Scientist: A glutamate sits right beside a hydrophobic patch on the helical face of our target, an ABM domain-containing protein from Pseudomonadota. The binder is a nanobody, and numbering runs sequentially along each chain rather than by an antibody scheme.

The target is: MKNLVIVSFPAKVETLDQLKELLEAALPDTRSFDGCISVRTFIEESSNTIHLIEDWETLEHQANYLSWRIETGLLDLLEPLLLGGASSLKATICGPELTDI

The starting nanobody is: QLQLQESGPGLVKPSETLSLTCTVSGGSINYSFLYWSWIRQPPGKGLEWIGHIDHDGNTKYNPSLENRVTISVDTSKNQFSLKLSSVTAADTAVYYCARRPMSSLDPLSSNYRGQGTLVTVSS

How do they meet?

Colleague: The nanobody's CDR1 covers the patch, with F33 against target L66, I70, L75 and L89, while CDR3 follows the target helix from L59 to that glutamate, E71. Structures and outcomes alike are computed rather than measured, with each effect judged by how a predicted interface scores.

Scientist: With the starting nanobody as the current lead, what does L34T in CDR1 do?

Colleague: It is predicted to be very harmful. Leucine only grazes target I70, yet threonine leaves no reliable pose. So light a contact doesn't explain that; perhaps leucine supports the loop.

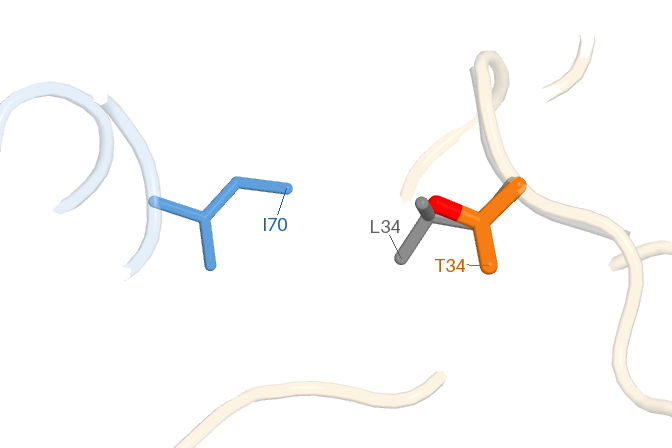
L34T near target I70, with the old side chain gray, the new one orange and the target blue. In every panel, a dashed line is a polar contact in that particular model; the description keeps to bonds found in a majority of the models.

Scientist: What about Y31F, in the same loop?

Colleague: That design is far inferior by the score. Tyrosine rests on target L75 and A86, and with phenylalanine the docking becomes uncertain. Only the hydroxyl is removed, so it seems to matter, although the contacts don't show why.

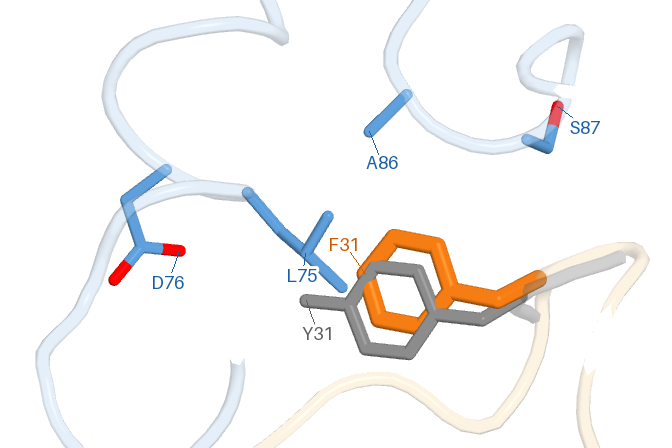
Y31F with target L75, D76, A86 and S87.

Scientist: And S104R in CDR3?

Colleague: It is computed to be strongly unfavorable. Serine hydrogen-bonds to target E60. Arginine could in principle pair with that acid, but no dependable pose emerges, possibly because it is too long.

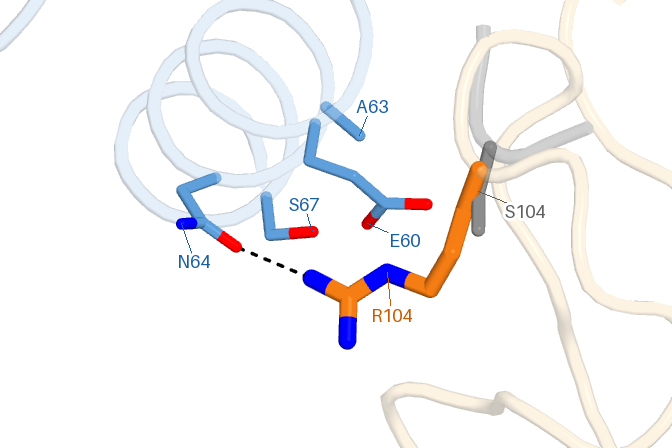
S104R with target E60, A63, N64 and S67.

Scientist: How does H55L in CDR2 fare?

Colleague: The mutation is predicted to be harmless, with no real gain, so the current lead stays. Histidine and leucine both just brush target S87, suggesting a peripheral position.

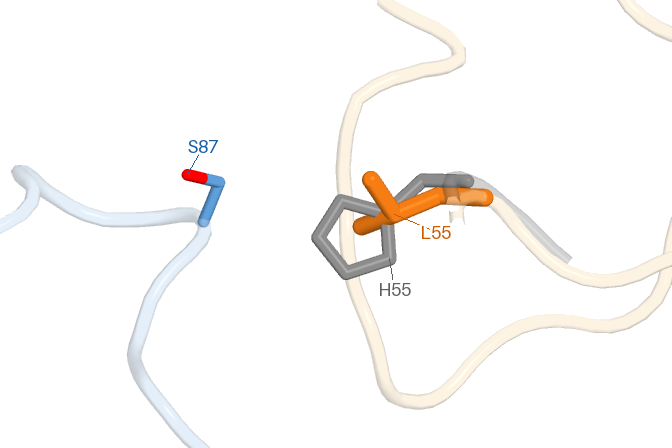
H55L beside target S87.

Scientist: What happens with P101D in CDR3?

Colleague: By the score, it is far inferior. Proline lies against target A63, whereas the aspartate design can't be placed with confidence. Burying a charge beside a methyl group is probably costly.

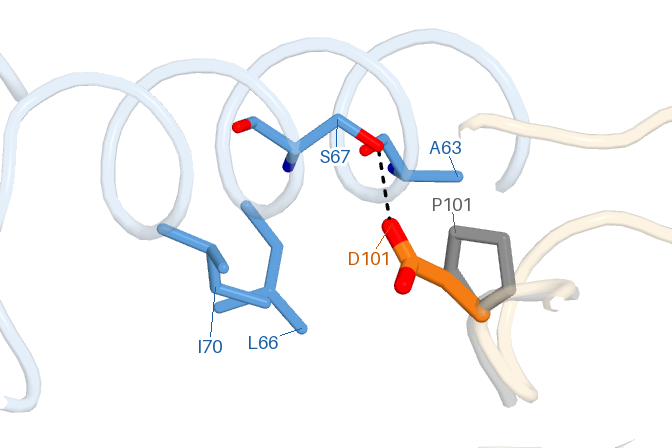
P101D with target A63, L66, S67 and I70.

Scientist: And S103F, further along that loop?

Colleague: This is predicted to be very harmful. Serine hydrogen-bonds to target Q62 and the A63 backbone while nestling against A63 and I93. Phenylalanine gives no trustworthy pose; it lacks the hydroxyl and probably overfills the space.

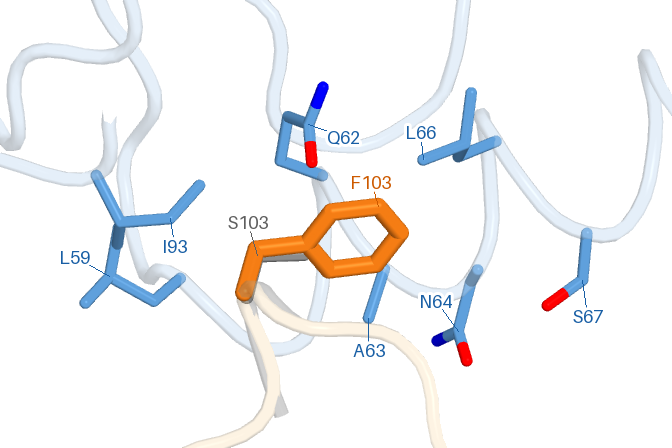
S103F laid onto the earlier design's pose, with target L59, Q62, A63, N64, L66, S67 and I93.

Scientist: What does S103I do there?

Colleague: It too is computed to be strongly unfavorable. Serine's hydrogen-bonded fit gives way to an uncertain pose, suggesting that even a smaller hydrophobic group is a poor substitute.

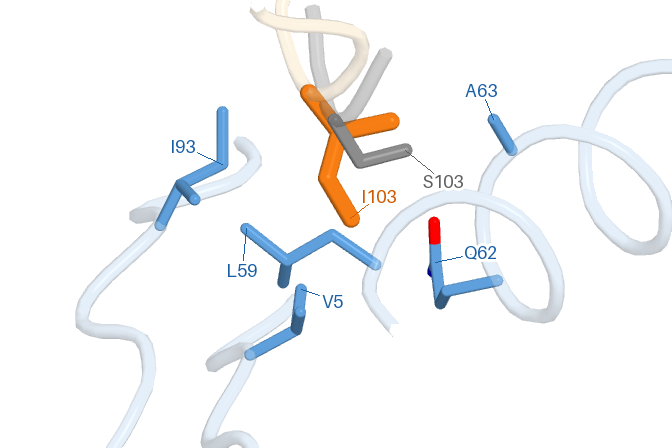
S103I with target V5, L59, Q62, A63 and I93.

Scientist: How about S104Q?

Colleague: The design is inferior by the score. Glutamine keeps the hydrogen bond to target E60 and adds contact with A63, but binder R99 loses its salt bridge to target E71. A longer side chain may shift the loop.

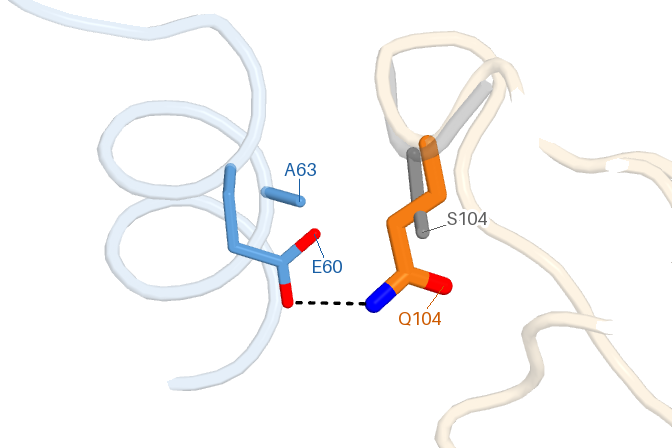
S104Q with target E60 and A63.

Scientist: Back in CDR1, what of Y31N?

Colleague: It is predicted to be harmful. The ring that covers target L75 and A86 is gone, and no convincing pose remains. Asparagine is polar but presumably offers too little surface.

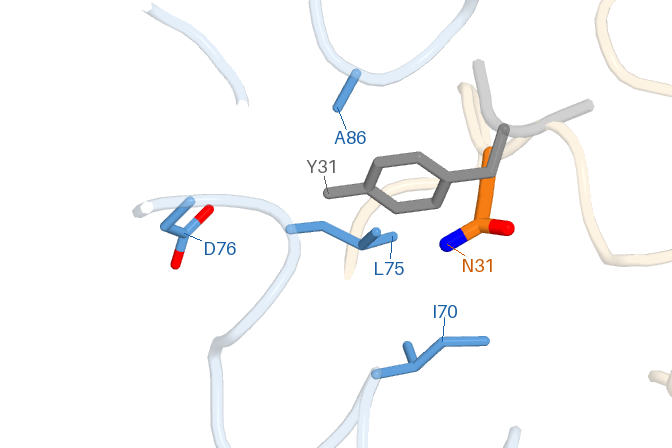
Y31N with target I70, L75, D76 and A86.

Scientist: And L34E?

Colleague: That is computed to be highly unfavorable. In place of leucine's faint contact with target I70, the whole complex becomes uncertain. Together with threonine, this suggests that the position needs hydrophobic bulk.

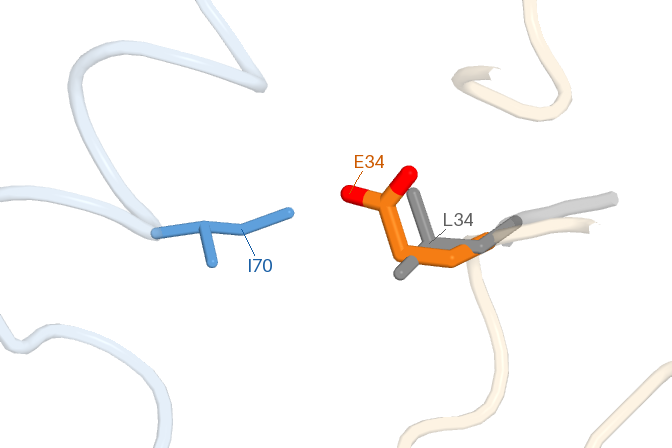
L34E near target I70.

Scientist: What does P101I do in CDR3?

Colleague: It is predicted to be helpful, and this design becomes the current lead. Where proline meets only target A63, isoleucine also reaches L66 and S67. Covering more of the helix with a nonpolar side chain is the likely benefit, which fits the aspartate result.

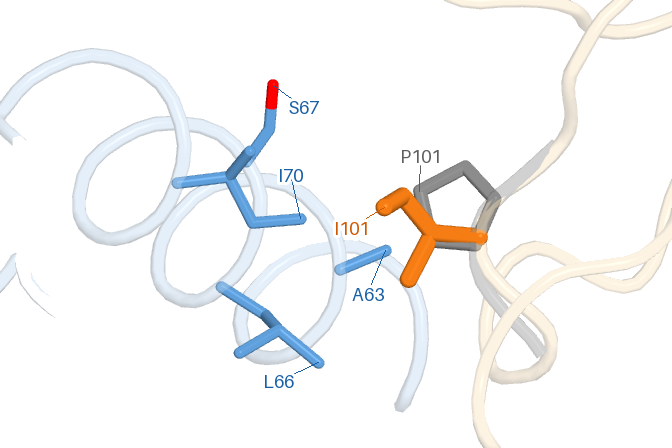
P101I with target A63, L66, S67 and I70.

Scientist: On that background, how does N111D, late in CDR3, fare?

Colleague: It is superior by the score and is carried forward. Aspartate keeps asparagine's hydrogen bond to target S67 and also presses against it, although binder S103 loses a contact with target L59. A carboxylate may be the better acceptor for the S67 hydroxyl.

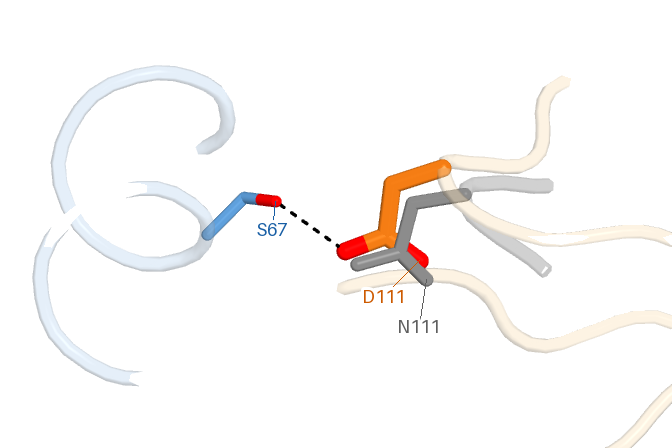
N111D beside target S67.

Scientist: What about S103T?

Colleague: The mutation is computed to be unfavorable. Threonine keeps the hydrogen bonds to target Q62 and the A63 backbone, still meets I93, and adds packing against V5 and A63. Those contacts don't explain the decline, but every larger residue tried here fares worse, suggesting tight space.

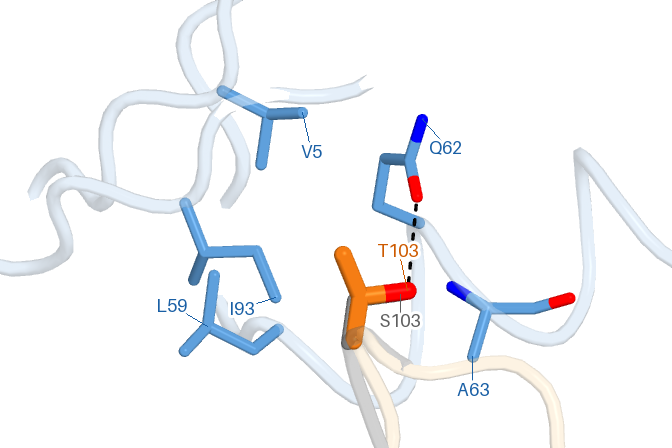
S103T with target V5, L59, Q62, A63 and I93.

Scientist: And M102I together with Y112K, both in CDR3?

Colleague: The pair is predicted to be helpful, and both join the current lead. Methionine only skims target I93, whereas isoleucine settles onto the strand residues A91 and I93. Lysine replaces tyrosine's hydrogen bond and packing at target E71 with a salt bridge. Hydrophobic fit, charge pairing or both could be responsible.

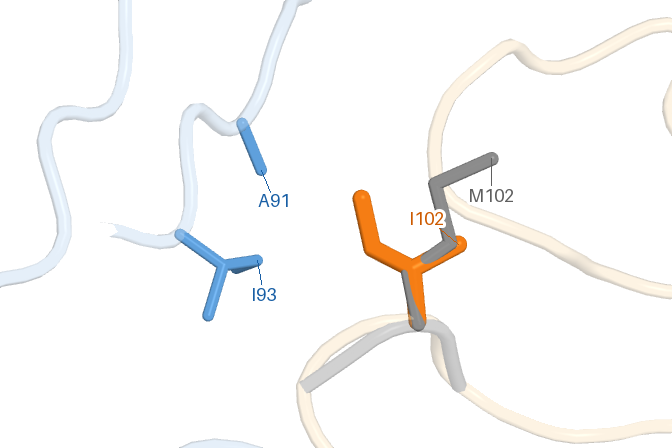
M102I with target A91 and I93.

Scientist: What comes of I102A with S104V?

Colleague: That design is far inferior by the score. Alanine gives up target A91 and I93, while valine cannot make serine's hydrogen bond to target E60 and hardly reaches A63. Binder F33 gains target A91, but binder Y31, S103 and L105 lose their respective contacts with target S87, the A63 backbone and L59. The disturbance appears to spread, and neither mutation can be blamed alone.

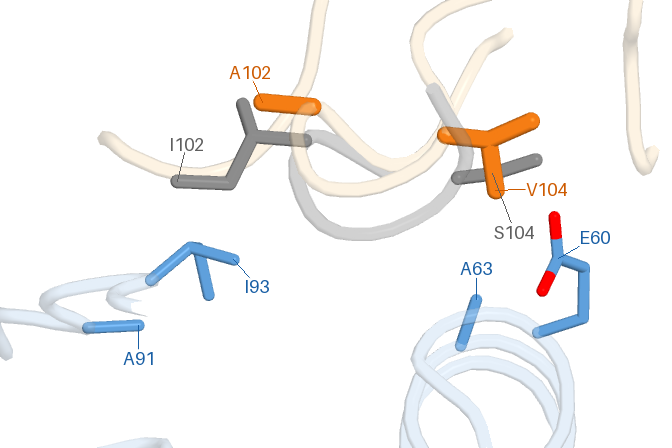
I102A and S104V with target E60, A63, A91 and I93.

Scientist: How about Y31T in CDR1 with L105I in CDR3?

Colleague: Together they are computed to be unfavorable. In the current lead, tyrosine lies across target L75, A86 and S87; threonine merely brushes L75 and S87. Isoleucine likewise loosens leucine's contact with target L59. Lost packing at either position could account for it.

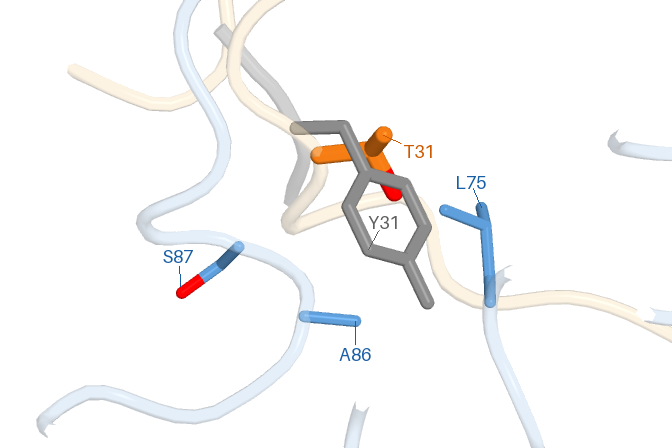
Y31T with target L75, A86 and S87.

Scientist: What if D111N and K112Y restore those starting residues?

Colleague: The reversal is predicted to be very harmful. Asparagine still hydrogen-bonds to target S67 but loses the packing, and tyrosine trades the salt bridge with target E71 for a hydrogen bond and packing. Since binder I102 stays, this supports the charged residues as a pair, without separating their contributions.

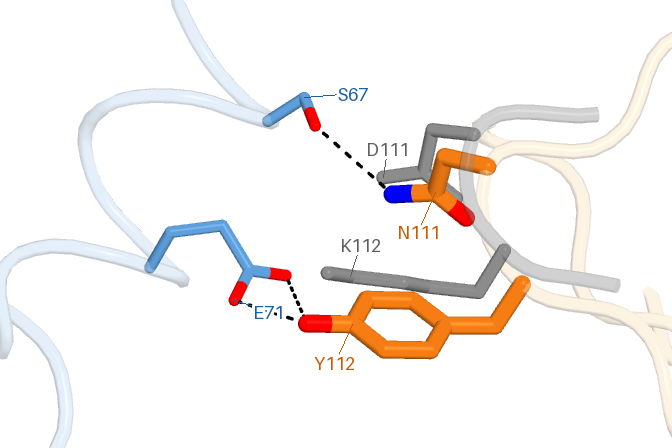
D111N and K112Y with target S67 and E71.

Scientist: And Y31T alone?

Colleague: By the score, it is inferior. Tyrosine's contacts with target L75, A86 and S87 vanish, and threonine finds no consistent partner. This mutation therefore carries a cost even without L105I, probably because it is too short to cover the patch.

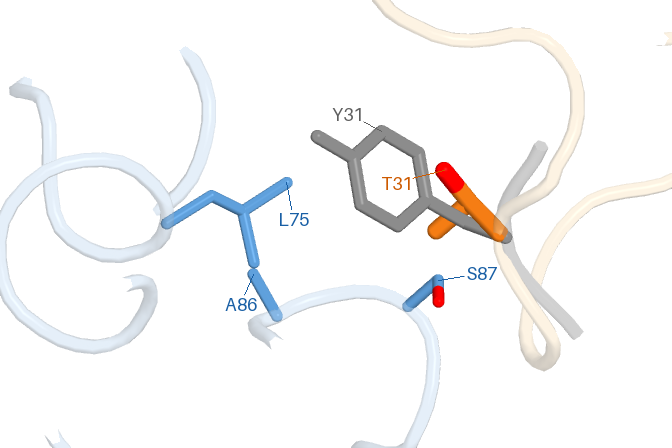
Y31T with target L75, A86 and S87.

Scientist: What do N30S in CDR1 and R99M in CDR3 do together?

Colleague: They are computed to be strongly unfavorable. Serine sits against target S87, which asparagine only grazes. Methionine leans on target I70, where arginine by now makes just glancing contact with S67, I70 and E71. Binder Y31 gains a hydrogen bond to the target L75 backbone, and binder I101 gains target I70. However, binder Y31, F33 and I102 lose target S87, I70 and A91, respectively. The new contacts may displace more useful ones, though neither mutation is isolated.

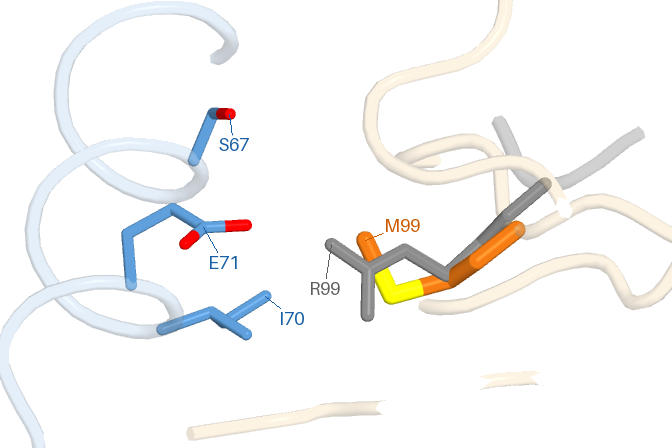
R99M with target S67, I70 and E71.

Scientist: Which design is best overall?

Colleague: The one carrying P101I, M102I, N111D and Y112K, all in CDR3. It is far superior to the start by the score, and its interface is predicted with confidence.

Its sequence is: QLQLQESGPGLVKPSETLSLTCTVSGGSINYSFLYWSWIRQPPGKGLEWIGHIDHDGNTKYNPSLENRVTISVDTSKNQFSLKLSSVTAADTAVYYCARRIISSLDPLSSDKRGQGTLVTVSS

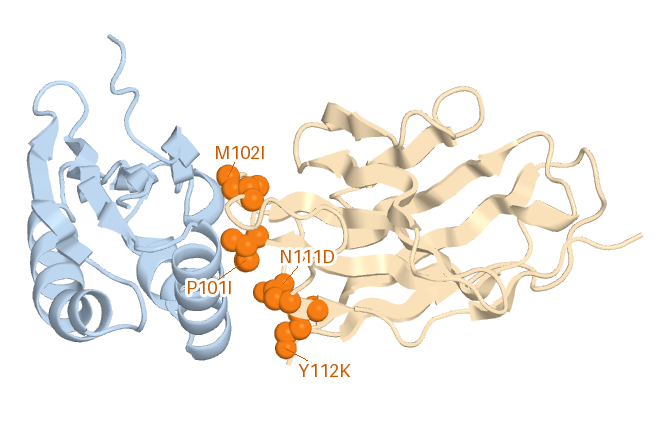
The whole final complex, with the target pale blue, the binder pale orange and side chains that differ from the start as orange spheres.

Scientist: So what does this target want from a binder?

Colleague: The predictions favor hydrophobic cover with well-placed polar partners. In CDR1, that means Y31 on target L75, A86 and S87, S32 hydrogen-bonded to the target L89 backbone, and aromatic F33 on the hydrophobic patch. In CDR3, they favor aliphatic side chains: I101 against target A63, L66 and S67, I102 against target A91 and I93, and L105 against target L59. Binder S103 and S104 supply small hydroxyl-bearing side chains for target Q62 and E60, while charged D111 and K112 meet target S67 and E71.

The predictions argue against enlarging binder S103 or S104, replacing Y31, making L34 polar or putting an acid at position 101. They also warn against judging a mutation by the contacts it adds, since a local gain can come with losses elsewhere in the interface.